Side-chain changes in an antibody Fv modelled against a BolA family protein

The target was a BolA family transcriptional regulator from Alphaproteobacteria: MSVSQTITDKLAVRFEPSLLEVIDESGRHAHHKPHPGSAGWREGGETHFRIRIATRHFDGLSRLAQHRLVMETLDDEIRAGVHALAIEVVKP

The starting binder was an antibody Fv: VH: QVQLVQSGAEVKKPGASVKVSCKASGYIFTLHFLNWVRQAPGQGLEWMGEIPADEGLAYYDEKFQGRVTMTRDTSISTAYMELSRLRSDDTAVYYCARARNHKEPGYYYWGQGTTVTVSS VL: DIQMTQSPSFLSASVGDRVTITCRASQSVENDLAWYQQKPEKAPKRLIYKASSLSSGVPSRFSGSGSGTEFTLTISSLQPEDFATYYCQQLLSEPFTFGQGTKLEIK

Computed backbone of the complex, before any changes:
């Protein structure tokens, strides 16, 4: 299962979003590769993602809290080598 | 080791602008928010705003809205805070700061501070 | 905006004393509260996060308690290096406001 599909599945289950787009942007940043053994390195790419998400689970939360929830949901992927994660919260 | 290294002290006249930089190292810059906090001489800490390093869309305390701009340059892992139309009561030490990780809110890492003096 | 009010604003105490500083929020901040220590001409140091969790490298004589609107920072046995100004900060919703500070002085 790809990192992209794993991210999509986790966010869909956790947030039941009315909009969810998980965009792999790793190709734009291929020259921005960390060396093997760093937190940002992954064999086979898939290190840079843009997430656009609309969900009622963010109601009443600050931007920081919304960001924290997404990061917590994807903690395993971040530890495994997701280098950059752009989170765009869209109004439901 | 995480470091936040800020630009040097500034002396400005009323009506001018100042742009303070905060160069980050030792971590994945785009996974974190950077925050700006100031402190006038003998006064408490005052939150100014935050910027997610990834999207760069800042949120400001309303008291600074219209005078403050927070930006970043991900290619050099540097955040900026620019304050315009300076007044004498903008004299303060300006800090950049960051949480330790997404599970530990509050600011664990701080820059050394940048003194901005606004005087006639 | 959530207002954070600390009490007392000033505290005079002796080495070995048990010291308590209170922070009150104008509305619930759940447990999203941090405590900081600041010495003159230095950046603040985070002592406590999430109301009661001790930051790495902070001595165990520091503890935090409370939730909702009432929070307490306790120093169980005051040491010479603890003379500083202490701040709380809510981190539930922007703007992430600080309390006005509590200056702790040697008696």
């Amino acid at each position: 299962m790809s990192v992209s599909q794993t991210i999509t599945d986790k966010l869909a289950v956790r947030f039941e979003p009315s909009l969810l787009e998980v965009i792999d942007e790793s190709g734009r940043h291929a020259h921005h590769k960390p060396h093997p053994g760093s937190a940002g390195w992954r064999e086979g790419g898939e290190t840079h993602f843009r997430i656009r998400i609309a969900t009622r689970h963010f109601d009443g939360l600050s931007r920081l809290a919304q960001h924290r929830l997404v990061m917590e949901t994807l903690d395993d992927e971040i530890r495994a080598g997701v280098h950059a994660l752009a989170i765009e919260v869209v109004k439901p | 080791q995480v470091q936040l290294v800020q630009s040097g002290a500034e002396v400005k006249k009323p009506g001018a602008s100042v742009k303070v930089s905060c160069k980050a190292s030792g971590y994945i810059f785009t996974l974190h928010f950077l925050n700006w906090v100031r402190q006038a001489p003998g006064q408490g800490l005052e939150w100014m705003g935050e910027i997610p390093a990834d999207e760069g869309l800042a949120y400001y305390d309303e008291k600074f809205q219209g005078r403050v701009t927070m930006t970043r340059d991900t290619s050099i892992s540097t955040a900026y805070m620019e304050l315009s139309r300076l007044r004498s009561d903008d004299t303060a030490v300006y800090y950049c700061a960051r949480a330790r990780n997404h599970k530990e809110p509050g600011y664990y890492y701080w820059g050394q501070g940048t003194t901005v003096t606004v005087s006639s | 905006d959530i207002q954070m009010t600390q009490s007392p604003s000033f505290l005079s105490a002796s080495v070995g004393d048990r010291v308590t500083i209170t922070c009150r929020a104008s509305q619930s901040v759940e447990n999203d509260l941090a405590w900081y220590q600041q010495k003159p001409e230095k950046a603040p140091k985070r002592l406590i996060y999430k109301a009661s969790s001790l930051s790495s490298g902070v001595p165990s004589r520091f503890s935090g308690s409370g939730s909702g609107t009432e929070f307490t920072l306790t120093i169980s046995s005051l040491q010479p290096e603890d003379f500083a100004t202490y701040y709380c900060q809510q981190l539930l919703s922007e703007p992430f406001t600080f309390g006005q500070g509590t200056k702790l002085e040697i008696k």

Binder residues carry the prefix H: (heavy chain) or L: (light chain), target residues carry none, and numbering is sequential along each chain. The site centred on a target helix bearing positive Arg63 and Arg68, hydrophobic Leu64 and Met71, and His67. Acidic Glu72, Asp75 and Asp76 lay further along, followed by a loop containing His83 and a strand from Ala84 to Ile87.

Every structure and binding outcome here was computed, and none was measured. Each variant was made from, and compared with, the best design so far, called the template.

1. H:His102Arg, in CDR-H3, lowered predicted affinity sharply. The histidine had rested against Arg68, Met71 and Glu72, and the variant could not be placed reliably on the target. A longer, positive side chain may have been repelled by Arg68.

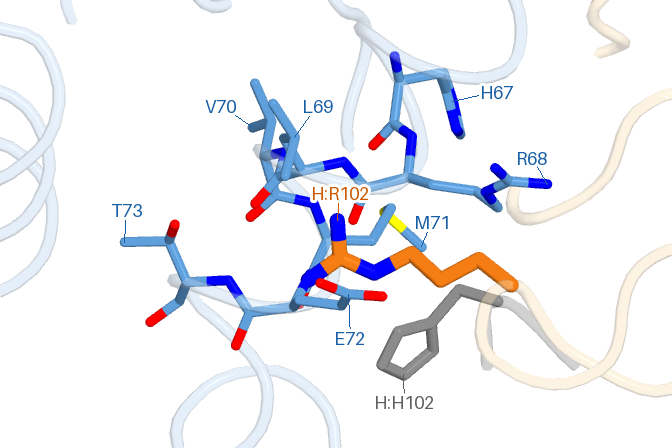
H:His102Arg is overlaid on the template pose near Arg68, Met71 and Glu72, with the old side chain gray, the new one orange and target residues blue. Each close-up shows one of several predicted models, with close polar atoms joined by dashes; a bond that most other predictions lack is treated as absent in the text.

2. With L:Phe96Trp, in CDR-L3, predicted affinity fell steeply. Phenylalanine had lain against Ser62 and Leu64. No dependable complex emerged, perhaps because the larger indole did not fit there.

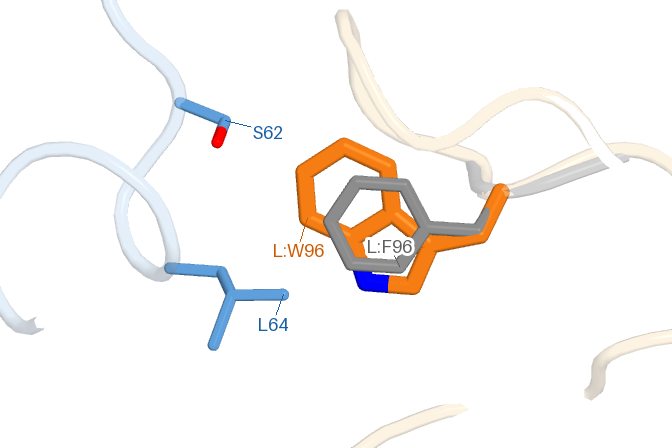
L:Phe96Trp is overlaid on the template pose beside Ser62 and Leu64.

3. Combining H:Phe33Tyr in CDR-H1 with L:Asp32Glu in CDR-L1 caused a large fall in predicted affinity. The phenylalanine had covered Leu64 and His67, and the aspartate had formed a salt bridge with Arg68. Both changes were conservative, yet the binding mode became uncertain, and either could have been responsible.

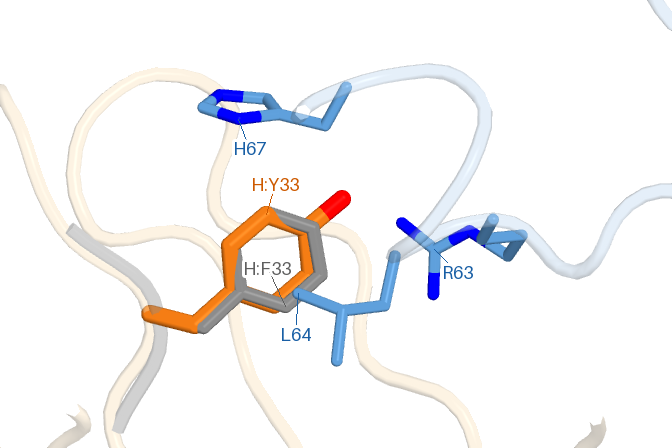
H:Phe33Tyr is overlaid on the template pose near Leu64 and His67.

4. H:Phe33Asn alone also reduced predicted affinity greatly. The model gave no trustworthy pose, but a small polar amide probably could not replace the ring against Leu64 and His67.

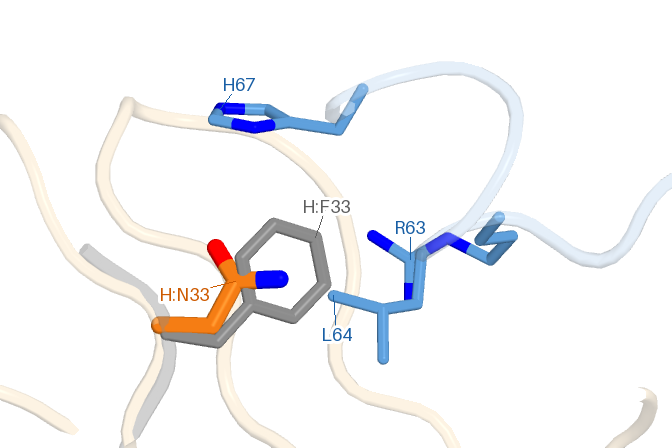
H:Phe33Asn is overlaid on the template pose near Leu64 and His67.

5. Predicted affinity dropped sharply with H:Thr30Trp, in CDR-H1. Threonine had only grazed His83, Ala84 and Leu85. The variant had no reliable placement, which suggested that this light contact did not mean room for tryptophan.

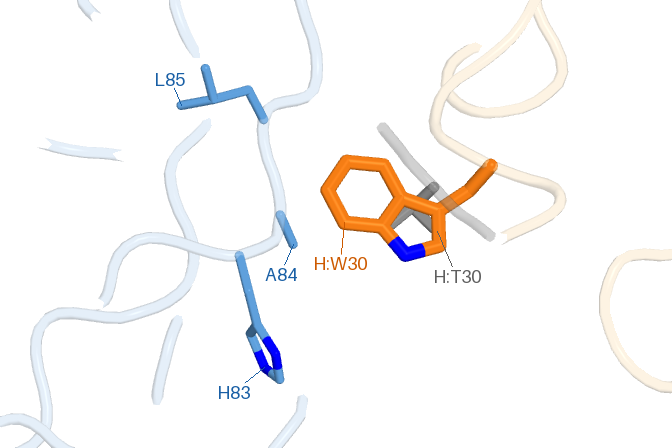
H:Thr30Trp is shown with His83, Ala84 and Leu85.

6. H:Pro52Phe in CDR-H2 and H:Pro105Arg in CDR-H3 together raised predicted affinity greatly, and both entered the template. H:Pro52 had touched Arg63, whereas the phenylalanine lay against His67 and Met71, good partners for an aromatic ring. H:Arg105 kept the proline's contact with Arg68, despite their like charges, and formed a salt bridge with Glu72. The binder also shifted: H:Phe33 reached Arg68, H:Glu50 met Leu64 and paired with Arg68, and H:Asp54 lost its contacts with Leu85 and Ala86 and its hydrogen bond to the Ile87 backbone. The gain could not be assigned to either change alone.

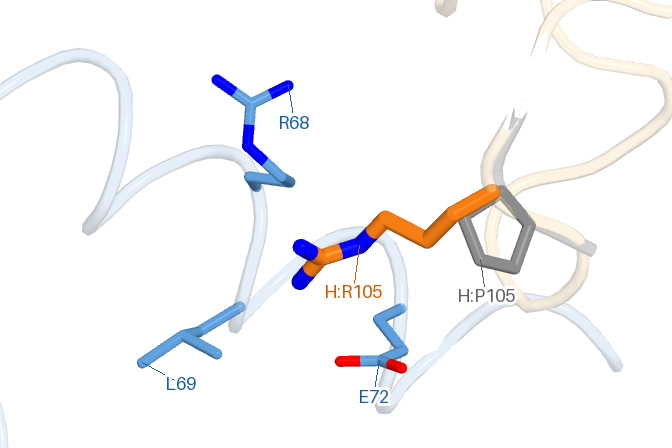
H:Pro105Arg is shown near Arg68 and Glu72, with the earlier binder overlaid on the variant's pose.

7. H:Lys103Val, in CDR-H3, left predicted affinity about level and was not kept. Valine still touched Asp75 but could not make the lysine's salt bridge with Asp76. The H:Asn101 contact with Asp75 and the H:Arg105 bridge to Glu72 also disappeared, so these interactions appeared to add little.

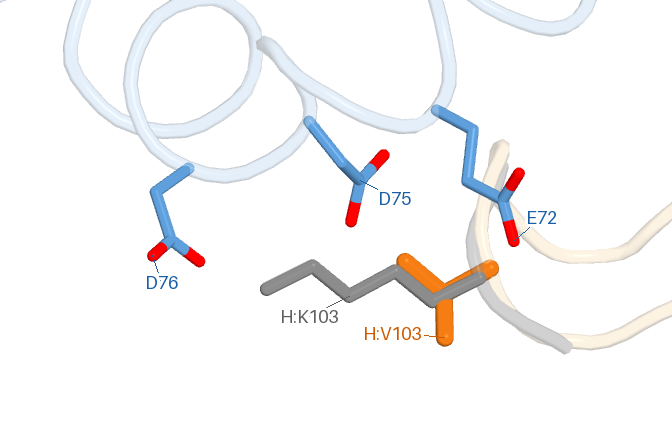
H:Lys103Val is shown with Glu72, Asp75 and Asp76.

8. With H:Ala58Thr, in CDR-H2, predicted affinity rose, and the variant became the template. Both residues merely brushed Leu64, so the contacts did not explain the gain.

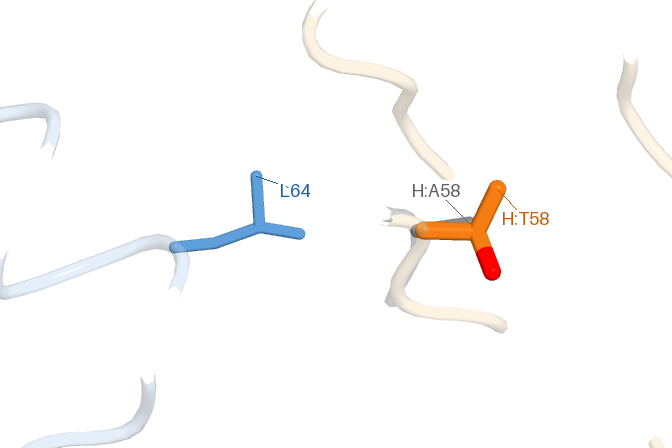
H:Ala58Thr is shown beside Leu64.

9. H:Leu31Asn, in CDR-H1, lowered predicted affinity. Leucine had nestled against Met71, His83 and Ala84, whereas asparagine touched Ile78 and His83. The loss of nonpolar contact with Met71 and Ala84 was the likely cost.

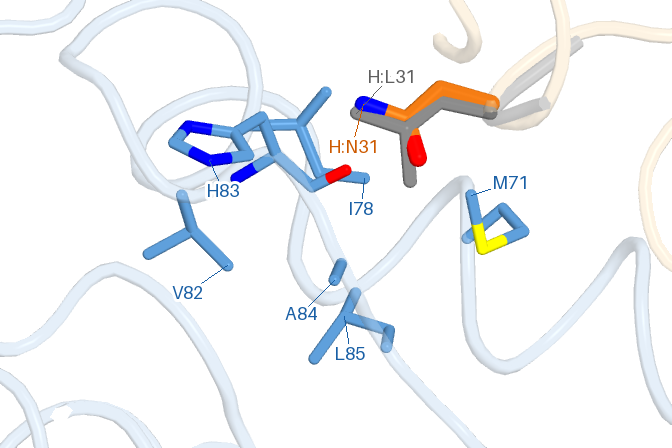
H:Leu31Asn is shown among Met71, Ile78, His83 and Ala84.

10. H:Phe33Asp, with L:Lys50Ile in CDR-L2, sent predicted affinity far down. The ring had spanned Leu64, His67 and Arg68, while the lysine had scarcely reached Glu72. No convincing pose was obtained. Losing the ring was the likelier cause, given variant 4, although this pair did not isolate it.

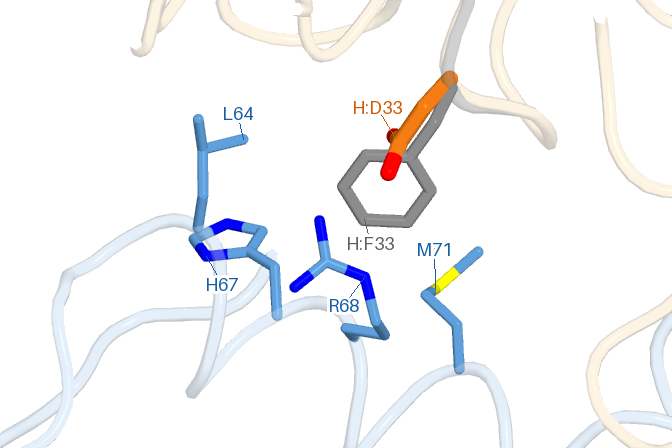
H:Phe33Asp is overlaid on the template pose near Leu64, His67 and Arg68.

11. H:Lys103Arg, with L:Ser93Thr in CDR-L3, made little difference to predicted affinity, and the template stood. Arginine formed salt bridges with both Asp75 and Asp76, where lysine had bridged only to Asp76, but it remained near positive Arg79. Neither residue at L:93 had a lasting target contact.

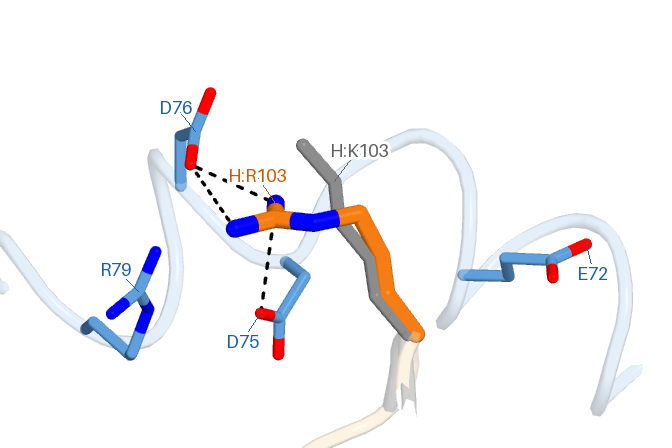
H:Lys103Arg is shown with Asp75, Asp76 and Arg79.

12. Predicted affinity held roughly steady with H:Glu50Val, in CDR-H2, which was not carried forward. Valine preserved the contact with Leu64, but Arg68 lost its salt bridges to both H:Glu50 and L:Glu94. New interactions may have compensated: H:Phe33 reached Met71, L:Lys50 paired with Glu72, and the L:Leu91 backbone formed a hydrogen bond with Arg68.

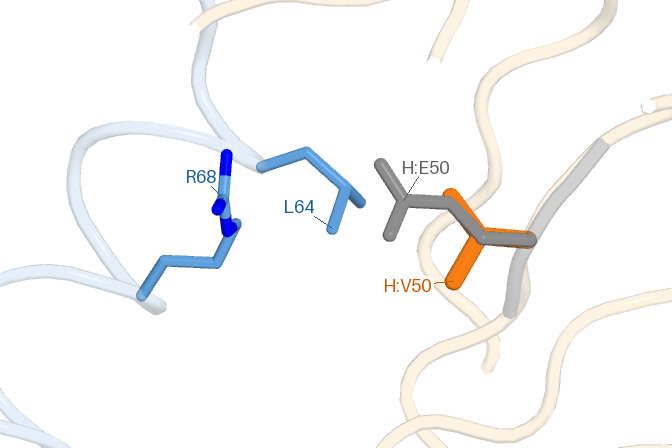
H:Glu50Val is shown with Leu64 and Arg68.

13. H:Leu31Val, with L:Glu94Ala in CDR-L3, produced a large fall in predicted affinity. Like asparagine before it, valine touched Ile78 and His83 but missed Met71 and Ala84, suggesting that those contacts needed leucine's reach. Alanine gave up the glutamate's salt bridge with Arg68 and made no stable contact. The pose also moved, and the effects could not be separated.

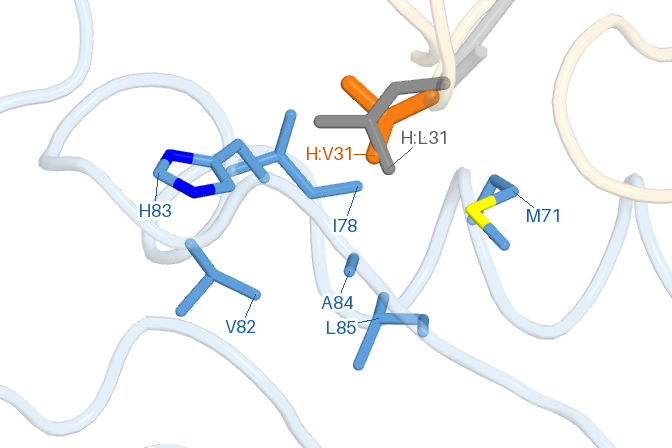
H:Leu31Val is shown among Met71, Ile78, His83 and Ala84.

14. When H:Glu55Ile in CDR-H2 accompanied H:Arg105Glu, predicted affinity fell heavily. H:Glu55 had paired with Arg63 and had both touched and hydrogen-bonded to His67, while H:Arg105 had leaned on Arg68. Isoleucine could make neither polar interaction. Glutamate at H:105 might have seemed a good partner for Arg68, but the pair gave no reliable structure from which to judge either change.

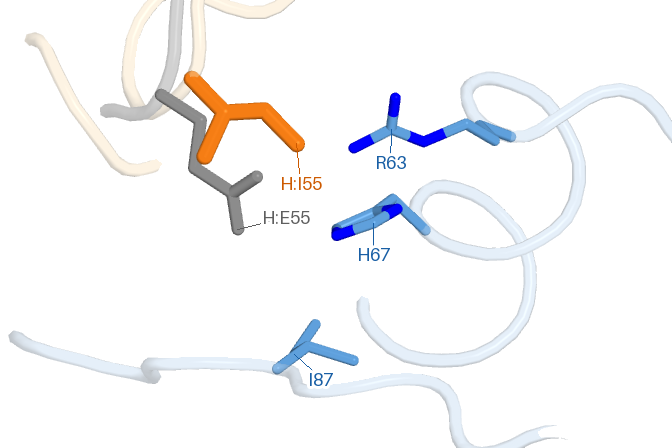
H:Glu55Ile is overlaid on the template pose near Arg63 and His67.

15. H:Leu31Asn with L:Glu94Gln lowered predicted affinity sharply. The changes removed the leucine beside Met71 and the charge paired with Arg68, leaving the pose uncertain. H:Leu31Asn alone had cost less on the same template, which implicated the glutamine in the further loss. The salt bridge may not have been the whole reason, since variant 12 had tolerated its absence.

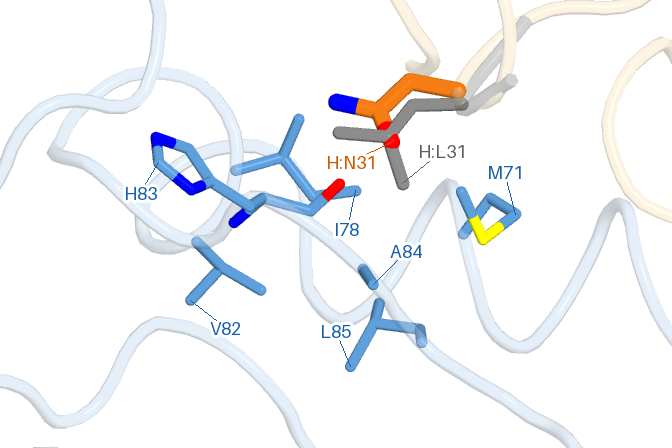
H:Leu31Asn is overlaid on the template pose near Met71, His83 and Ala84.

16. H:Asp54Asn, in CDR-H2, raised predicted affinity and joined the template. Aspartate had hardly contacted Leu85, whereas asparagine formed a hydrogen bond with its backbone. An amide can donate a hydrogen bond as a carboxylate cannot, which probably suited this strand. Elsewhere, H:Phe33 gained Met71 and H:Tyr59 gained Ser62, while H:Glu55 lost its salt bridge with Arg63.

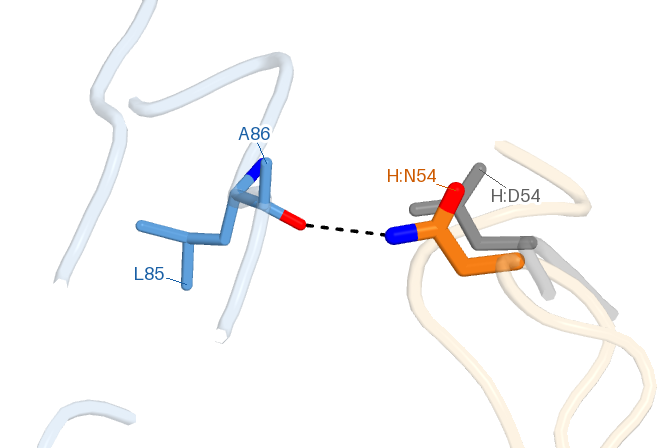
H:Asp54Asn is shown beside Leu85 and Ala86.

17. H:Lys103Arg on its own left predicted affinity essentially unchanged, so lysine stayed. Arginine retained the contact with Asp75 and the bridge to Asp76, but lay near positive Lys10 as well as Arg79, and H:Asn101 lost touch with Asp75. The position again appeared tolerant.

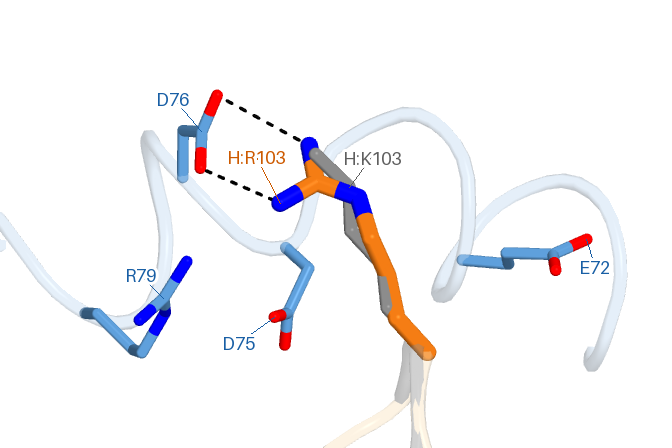
H:Lys103Arg is shown near Asp75, Asp76 and Arg79.

18. With H:Ile28Pro in CDR-H1 and H:Phe52Tyr, predicted affinity fell. Proline lost the isoleucine's contact with His83. Tyrosine stayed against His67 and Met71 and added a hydrogen bond to the Leu85 backbone, while H:Leu31 gained Ile78. The lost packing or a stiffened loop may have outweighed these additions, although a cost from tyrosine could not be excluded.

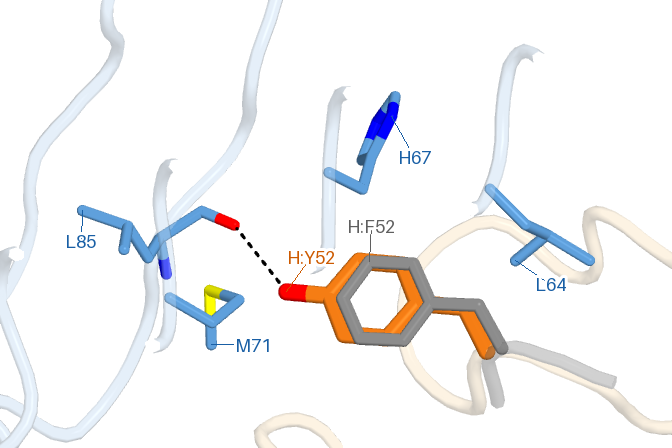
H:Phe52Tyr is shown with His67, Met71 and Leu85.

The best design was variant 16, which carried H:Pro52Phe, H:Asp54Asn, H:Ala58Thr and H:Pro105Arg. Its predicted affinity was far above that of the start, and its interface was modelled with confidence.

Its sequence was: VH: QVQLVQSGAEVKKPGASVKVSCKASGYIFTLHFLNWVRQAPGQGLEWMGEIFANEGLTYYDEKFQGRVTMTRDTSISTAYMELSRLRSDDTAVYYCARARNHKERGYYYWGQGTTVTVSS VL: DIQMTQSPSFLSASVGDRVTITCRASQSVENDLAWYQQKPEKAPKRLIYKASSLSSGVPSRFSGSGSGTEFTLTISSLQPEDFATYYCQQLLSEPFTFGQGTKLEIK

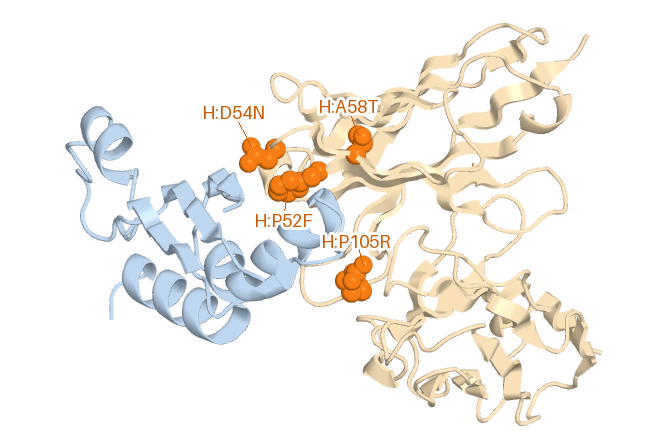
The final complex is shown with the target pale blue, the binder pale orange and the side chains that differ from the start as orange spheres.

The predictions favored a nonpolar centre over Leu64, His67 and Met71, built from phenylalanines at H:33 and H:52, with leucine at H:31 reaching from Met71 to His83 and Ala84. Around Arg68, the preferred design had L:Phe96, L:Glu94 and H:Arg105, although the last was introduced only together with H:Phe52. At the margins, the predictions favored an amide at H:54 for the Leu85 backbone and, for unclear reasons, threonine at H:58, with H:Ile28 retained against His83 and H:Glu55 against His67. H:50 and H:103 tolerated valine, and an extra salt bridge at H:103 brought no evident benefit. The predictions argued against tryptophan at H:30 or L:96, arginine at H:102, small polar residues at H:31 or H:33 and, less certainly, neutral replacements for L:Glu94.